Interviewer: A phenylalanine on a helix is the only aromatic residue at this site on a DUF3791 domain-containing protein from the FCB group.

The target sequence is: MNEQQQNRVTYIIYCINAFAERYKLSAKQAFAYLQRFKGLVFLDECYEAEHQLSLSDAVDDLSVICKRNGGGLG

The starting nanobody is: QWQLVESGGGLVQAGGSLRLSCTASGFRGRIFGVGWYRQTAGNEREWVAFISITGKIAYADSVKGRFTISRDNAKNTVYLQMNSLKPEDTAVYYCATLIDDDDTPNGMAPYWGQGTPVTVSS

This is the structural model for those sequences.
């Protein structure tokens, strides 16, 4: 895995953990939720922009995106 | 069918300004963010600016302080104000949306406009 892909994966993990902290979930629960409700695909598609934001701002975006895709949190 | 239309490109002298517009019409899905990209001949598209669904804004380092992205929800339009233009800003500018298409149940895909050319002469 090259450095750019490693940075992308690391960023996604930070977002999962920040989302878990926001909603008092385990990391496993946050991962499953973000995967199911299109949060992870959003982070992958918008990585160039989203990784420049704070983790709190990224979690705000994830909350809205997941809720609009059927999620119950947020 | 829905459409994504860029406008506002043209020829401008170095140091000048242009405002690009990206308007979505007939849209049936949900737009989760709008990005501006640019492409020069022989190169891949380069990300320029982004505004997210919650209004968070990010810029590429090469345009920070010179370009401003904004959104008018009433007009369903995103703008890119480009000031202090340089010859290296010459490119075809594309807007792209990340949408949840009715026909793409498990994914999101960027949808691209046709592009608007910008030429900055020295």
């Amino acid at each position: 895995m090259n450095e750019q892909q490693q940075n992308r994966v690391t960023y996604i993990i930070y977002c999962i953990n920040a989302f878990a902290e926001r909603y008092k979930l385990s990391a496993k629960q946050a991962f499953a939720y973000l995967q199911r409700f299109k949060g992870l695909v959003f982070l992958d598609e918008c990585y160039e922009a989203e990784h420049q934001l704070s983790l709190s701002d990224a979690v705000d975006d994830l909350s809205v995106i997941c809720k609009r895709n059927g999620g119950g949190l947020g | 069918q829905w459409q994504l239309v860029e406008s506002g490109g043209g020829l401008v002298q170095a140091g000048g300004s242009l405002r690009l517009s990206c308007t979505a019409s007939g849209f049936r899905g949900r737009i989760f963010g709008v990005g501006w990209y640019r492409q020069t001949a022989g190169n891949e598209r380069e990300w320029v600016a982004f505004i997210s669904i919650t209004g968070k804004i990010a810029y590429a380092d090469s345009v920070k302080g010179r370009f401003t992205i904004s959104r008018d929800n009433a007009k369903n339009t995103v703008y890119l104000q480009m000031n202090s233009l340089k010859p290296e800003d010459t490119a075809v500018y594309y807007c792209a949306t990340l949408i949840d298409d009715d026909d793409t149940p498990n994914g999101m895909a960027p949808y691209w406009g046709q592009g608007t050319p910008v030429t900055v002469s020295s």

How should we read its variants?

Designer: All structures and effects on binding here come from computation, not from experiment. Numbering runs sequentially along each chain, without an antibody scheme. Each round is compared with the reference, the best design so far.

Interviewer: Round 1 is I53F+K56H+D100S+P110N. What do the original residues do?

Designer: In CDR2, Ile53 rests against target Val64, Ile65 and Arg68, and Lys56 pairs with target Asp57 and Asp60. In CDR3, Asp100 pairs with target Lys38, and Pro110 grazes target Glu45. The variant is a far poorer predicted binder. It has no reliable pose, so the cause stays open.

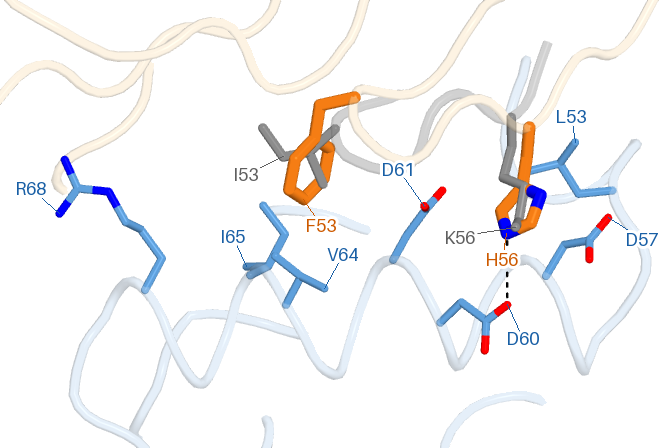
K56H and I53F near target Asp57, Asp60 and Val64, with old side chains gray, new ones orange and target residues blue. Here and below, any dashes link polar atoms that lie close in one sampled model; the text counts only contacts that most of the models share.

Interviewer: What about D100N+A109G in round 2?

Designer: Binder Asp100 has that salt bridge, while Ala109 has no steady partner. The modelled interface improves, and this becomes the reference. Asn100 hydrogen-bonds to target Lys38 and Asn69, and Gly109 brushes target Glu45, though binder Gly107 loses its backbone bond to Lys38. An amide linking both partners may explain the gain, but neither replacement is tested alone.

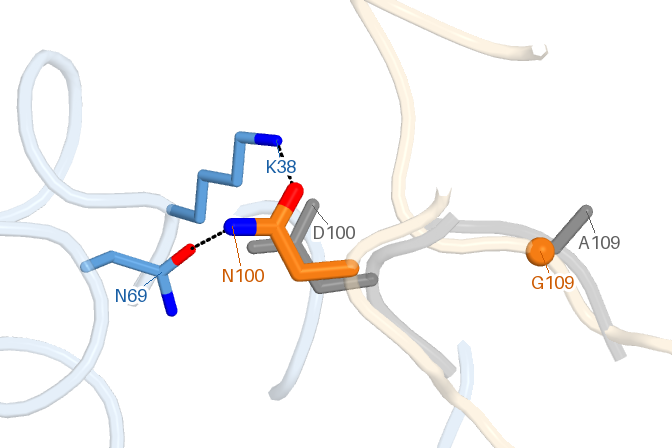
D100N and A109G with target Lys38 and Asn69.

Interviewer: Round 3 brings R30W+F50M+K56Y+G109K.

Designer: Arg30 in CDR1 bonds to the backbone of target Arg68, and Phe50 in CDR2 covers target Cys46 and Ala49. Lys56 pairs with target Asp60, and Gly109 skims target Glu45. The set is predicted to be very harmful. Trp30 hardly reaches Arg68, Met50 keeps the old partners and adds target Glu50, Tyr56 substitutes hydrogen bonds for the salt bridge, and Lys109 holds nothing. Several small losses may add up.

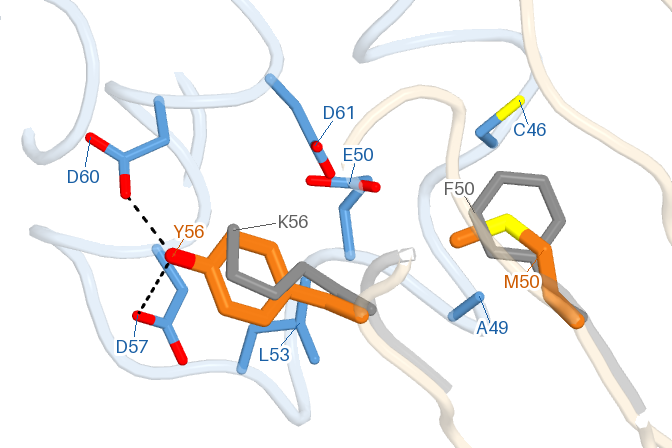
K56Y and F50M with target Cys46, Ala49, Asp57 and Asp60.

Interviewer: And F50W+S52D in round 4?

Designer: Binder Phe50 lies on target Cys46 and Ala49, and nearby Ser52 hydrogen-bonds to target Asp61. The modelled interface deteriorates sharply, leaving no dependable pose. Aspartate probably repels Asp61, and tryptophan may be too bulky.

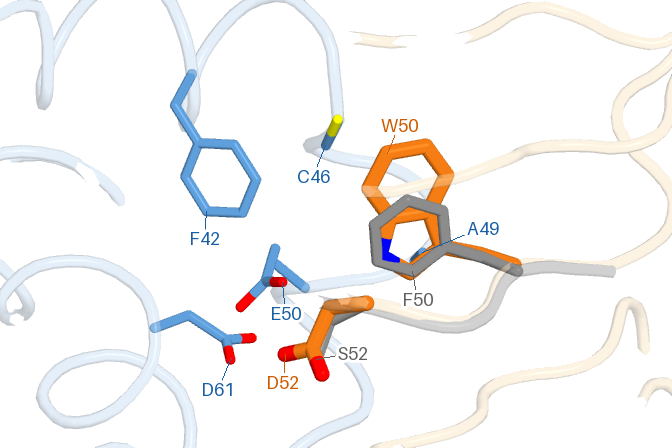
F50W and S52D laid onto the earlier pose, with target Cys46, Ala49 and Asp61.

Interviewer: Round 5 combines R30D+F32Y+N106T+M108F.

Designer: In CDR1, Arg30 meets target Arg68, and Phe32 leans on target Ile65 and Arg68. In CDR3, Asn106 has no steady contact, and Met108 sits against target Lys38, Val41 and Phe42. This is a better predicted binder and the new reference. Asp30 forms a salt bridge with Arg68, Tyr32 adds a bond to target Asn69, Thr106 reaches Val41, and Phe108 keeps methionine's partners. Binder Gly107 regains its backbone bond. Matched charges and fuller packing plausibly share the credit.

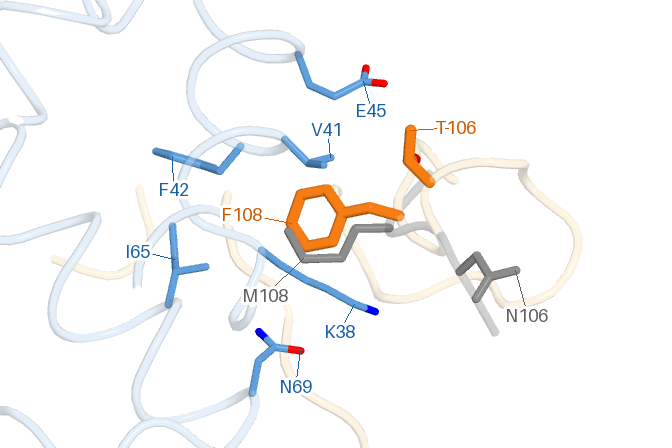
M108F and N106T with target Lys38, Val41 and Phe42.

Interviewer: How does round 6, D30E+K56H+Y59N+T106I, fare?

Designer: Binder Asp30 and Lys56 pair with target Arg68 and Asp60, Tyr59's backbone bonds to target Gln52, and Thr106 touches target Val41. Together the replacements are predicted to be strongly harmful. Glu30 keeps its salt bridge, but His56 only hydrogen-bonds to Asp60, Asn59 loses contact and Ile106 leaves Val41. Binder Phe50 and Ala58 also lose packing, suggesting that CDR2 sits less snugly.

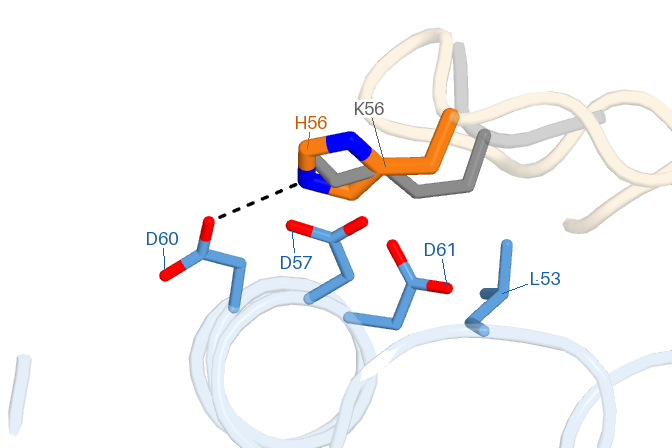
K56H with target Leu53, Asp57 and Asp60.

Interviewer: Round 7 is I53V+N100E+D103S+P110R.

Designer: Binder Ile53 touches target Val64, Asn100 links target Lys38 and Asn69, Asp103 has no steady partner, and Pro110 grazes target Glu45. The result is a poorer predicted binder. Val53 keeps Val64, and binder Arg110 and Asp102 gain salt bridges to Glu45 and Lys38. However, Glu100 loses the amide's bonds and binder Asp30 its salt bridge, which apparently costs more.

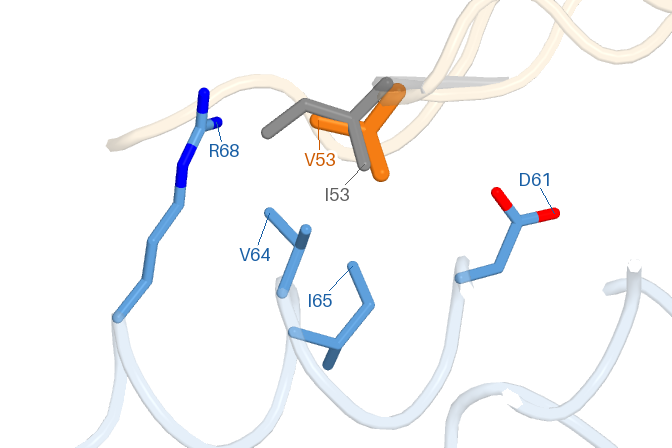
I53V with target Val64, Ile65 and Arg68.

Interviewer: What happens with Y32V+Y59W in round 8?

Designer: Binder Tyr32 contacts target Ile65, Arg68 and Asn69, while Tyr59 bonds to target Gln52. The modelled interface deteriorates greatly. Val32 retains only Ile65, Trp59 has no steady contact, and binder Phe50 and Leu98 come off target Phe42. Despite some gains elsewhere, valine may be too short to stand in for a ring, and tryptophan may share the blame.

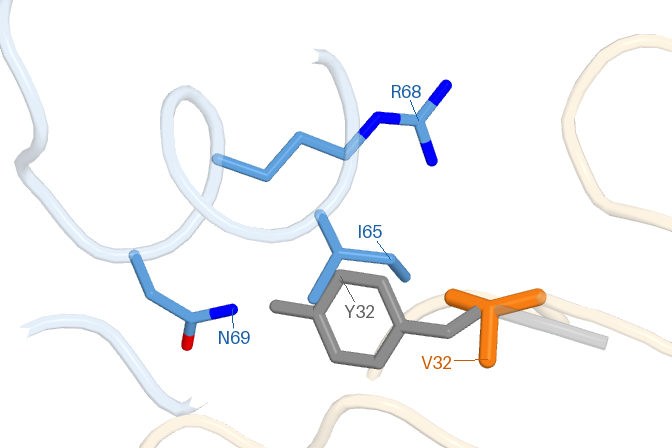
Y32V with target Ile65, Arg68 and Asn69.

Interviewer: Round 9 pairs Y32R+S52D.

Designer: Binder Tyr32 lies across target Ile65 and Arg68, and Ser52 bonds to target Asp61. This pair is predicted to be very harmful. No trustworthy pose emerges, but each replacement would put like charges together, so repulsion is a reasonable guess.

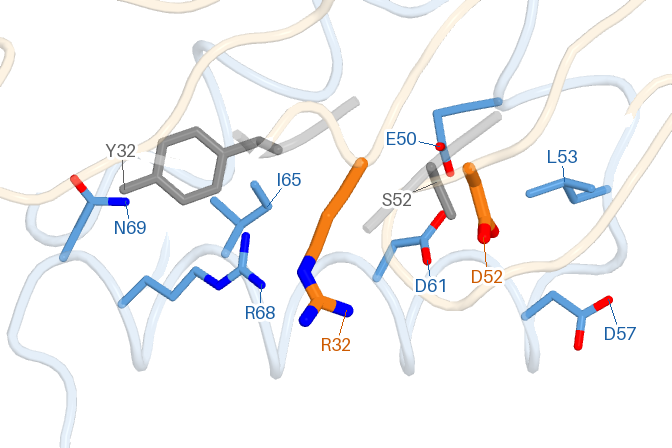
S52D and Y32R with target Asp61, Ile65 and Arg68.

Interviewer: And round 10, D30W+Y32G+I53Y+K56R?

Designer: Binder Asp30 and Tyr32 hold target Arg68, Ile53 meets target Val64, and Lys56 pairs with target Asp60. The variant is a much poorer predicted binder whose placement is uncertain. Removing CDR1's acid and Tyr32's ring while enlarging CDR2 side chains could all contribute.

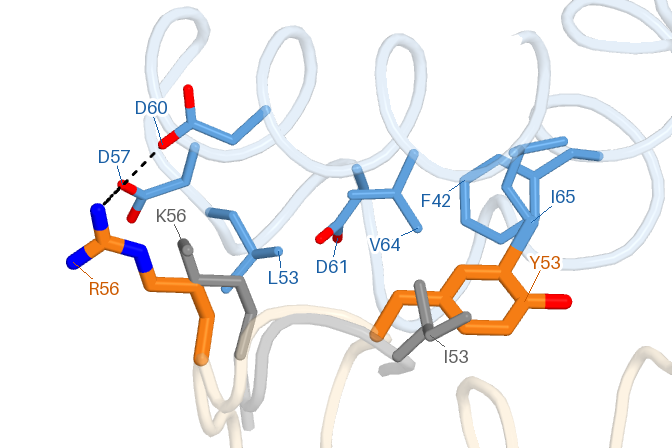
K56R and I53Y with target Asp57, Asp60 and Val64.

Interviewer: Round 11 has Y32F+K56N.

Designer: Binder Tyr32 bonds to target Asn69, and Lys56 runs along target Leu53 and Asp57 to pair with Asp60. The replacements are predicted to be helpful, and both enter the reference. Phe32 gives up the bond but still covers target Ile65 and Arg68. Asn56 bonds to target Asp61 and the backbone of Asp57, and binder Thr54 settles against Asp61. The short amide may fit this helix closely enough to outweigh the lost salt bridge.

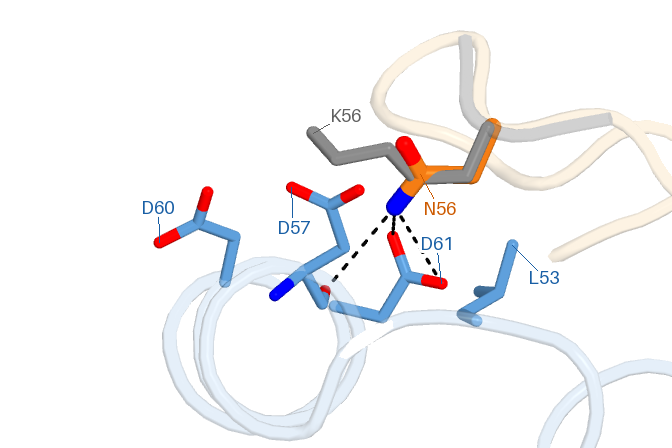
K56N with target Leu53, Asp57, Asp60 and Asp61.

Interviewer: What of D30Y+F32Y+N100S+F108Y in round 12?

Designer: Binder Asp30 and Phe32 meet target Arg68, Asn100 links target Lys38 and Asn69, and Phe108 contacts target Lys38, Val41, Phe42 and Glu45. The modelled interface deteriorates severely. Tyr32 regains Asn69, but Tyr30 cannot form the salt bridge, Ser100 only brushes its partners, and Tyr108 loses Phe42 and Glu45. Its added hydroxyl may suit that partly nonpolar patch poorly.

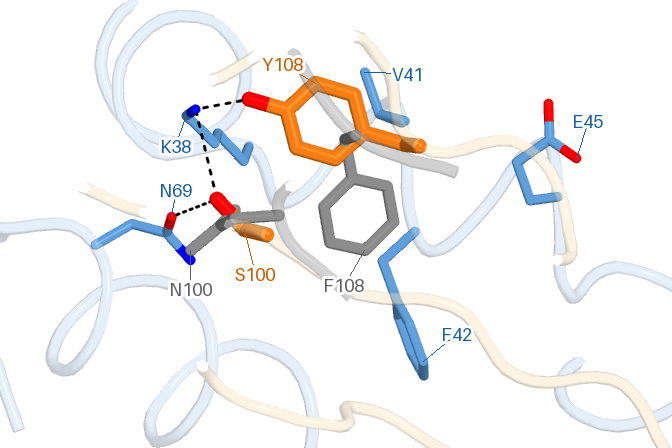
F108Y and N100S with target Lys38, Val41, Phe42 and Asn69.

Interviewer: Round 13 is D30R+T106N.

Designer: Binder Asp30 pairs with target Arg68, and Thr106 rests on target Val41. Restoring the starting residues gives a far poorer predicted binder. Arg30 scarcely meets Arg68, Asn106 lets go, and binder Asn56, Tyr59 and Asn100 lose hydrogen bonds. At least one of these positions therefore seems to support the wider interface.

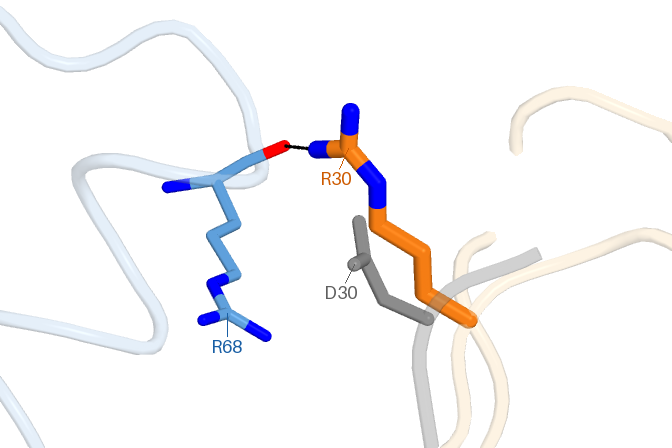
D30R with target Arg68.

Interviewer: How about S52I+N100S in round 14?

Designer: Binder Ser52 bonds to target Asp61, and Asn100 to target Lys38 and Asn69. The change is predicted to be harmful. Ser100 keeps those bonds this time. Ile52 touches target Phe42 and Asp61 without a hydrogen bond, while binder Phe50, Ile53 and Phe108 lose packing. The larger branched side chain may displace its neighbours.

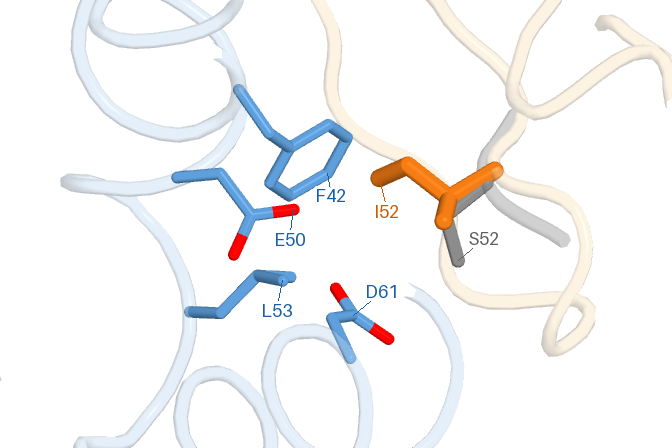
S52I with target Phe42 and Asp61.

Interviewer: Round 15 brings D30G+P110R.

Designer: Binder Asp30 holds target Arg68, whereas Pro110 only skims target Glu45. The modelled interface deteriorates. Arg110 gains a salt bridge and a hydrogen bond with Glu45, but Gly30 nearly loses Arg68. As in round 7, the new charge pair seems not to repay the old one.

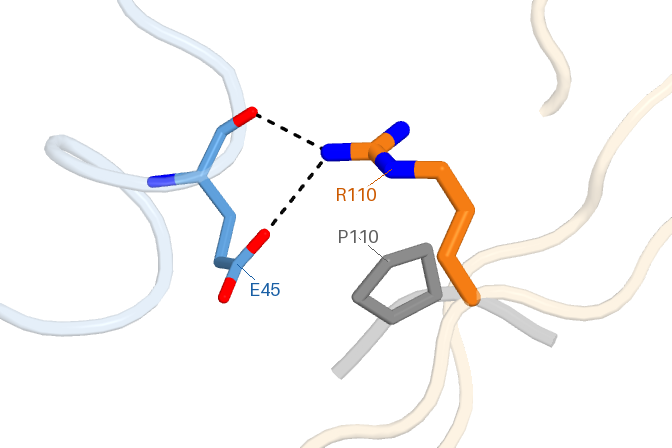
P110R with target Glu45.

Interviewer: And N56I+T106D in round 16?

Designer: Binder Asn56 bonds to target Asp57 and Asp61, and Thr106 touches target Val41. These replacements are predicted to be highly harmful, with no reliable pose to inspect. Isoleucine's side chain cannot hydrogen-bond, and aspartate would put a charge against valine, so either could be responsible.

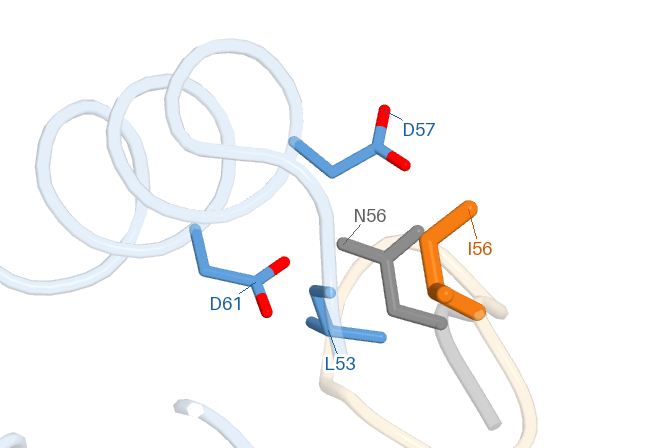
N56I with target Leu53, Asp57 and Asp61.

Interviewer: Round 17 combines D30R+F32Y+G33D+I57L.

Designer: Binder Asp30 and Phe32 engage target Arg68, Gly33 has no steady contact, and Ile57 grazes target Leu53. This is a much poorer predicted binder. The pose shifts: Arg30 and Asp33 hold nothing, Tyr32 just brushes Arg68, and Leu57 still grazes Leu53. Framework Trp47 leaves target Glu48 and Ala49. Losing CDR1's hold may let the nanobody slide.

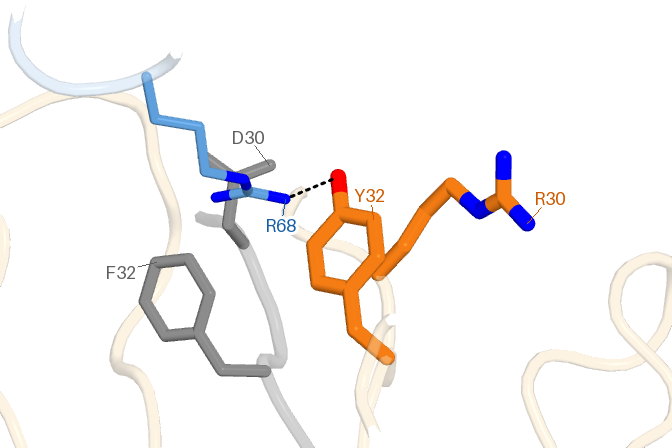
F32Y and D30R with target Arg68, the old binder laid onto the new pose.

Interviewer: What does F50D+I53V do in round 18?

Designer: Binder Phe50 covers target Phe42, Cys46 and Ala49, and Ile53 touches target Val64. The modelled interface deteriorates drastically, and no convincing pose remains. A charge on that nonpolar patch is the likelier cause, since valine keeps its Val64 contact in round 7, though neither replacement is isolated.

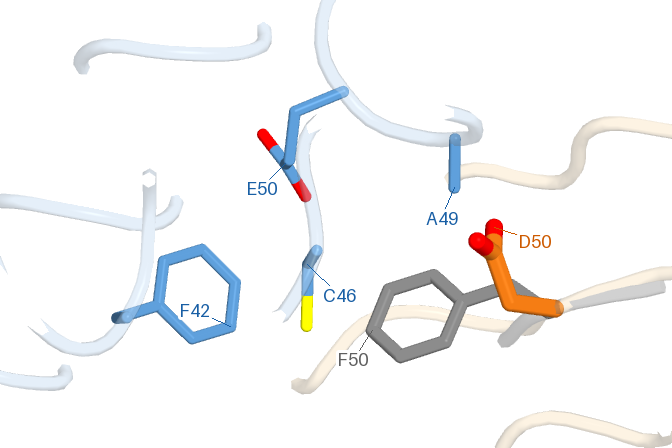
F50D laid onto the earlier pose, with target Phe42, Cys46 and Ala49.

Interviewer: Which design comes out best overall?

Designer: The round 11 reference, which differs from the start by R30D+K56N+D100N+N106T+M108F+A109G. It is a far better predicted binder than the start, with a confidently modelled interface.

Its sequence is: QWQLVESGGGLVQAGGSLRLSCTASGFRGDIFGVGWYRQTAGNEREWVAFISITGNIAYADSVKGRFTISRDNAKNTVYLQMNSLKPEDTAVYYCATLINDDDTPTGFGPYWGQGTPVTVSS

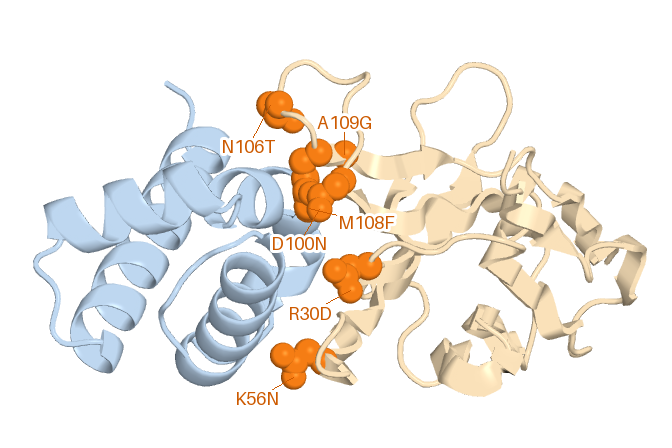
The whole final complex, target pale blue and binder pale orange, with side chains that differ from the start as orange spheres.

Interviewer: So what does this target want from a binder?

Designer: The predictions favor nonpolar cover around target Phe42, supplied by binder Phe50, Leu98 and Phe108. Alongside them, Thr106 rests on target Val41 and framework Trp47 on target Glu48, Ala49 and Gln52. In CDR1 they favor aspartate at 30 opposite target Arg68, and an aromatic ring at 32 across target Ile65 and Arg68.

Elsewhere they favor short, neutral hydrogen bonders: binder Ser52, Thr54 and Asn56 around target Asp61, with Ile53 beside them on target Val64, and Asn100 between target Lys38 and Asn69.

They weigh against aspartate at binder positions 50 or 52, arginine at 30, losing the ring at 32, and trading the salt bridge with target Arg68 for one with target Glu45. Because every round changes several residues, each preference remains an inference from combinations.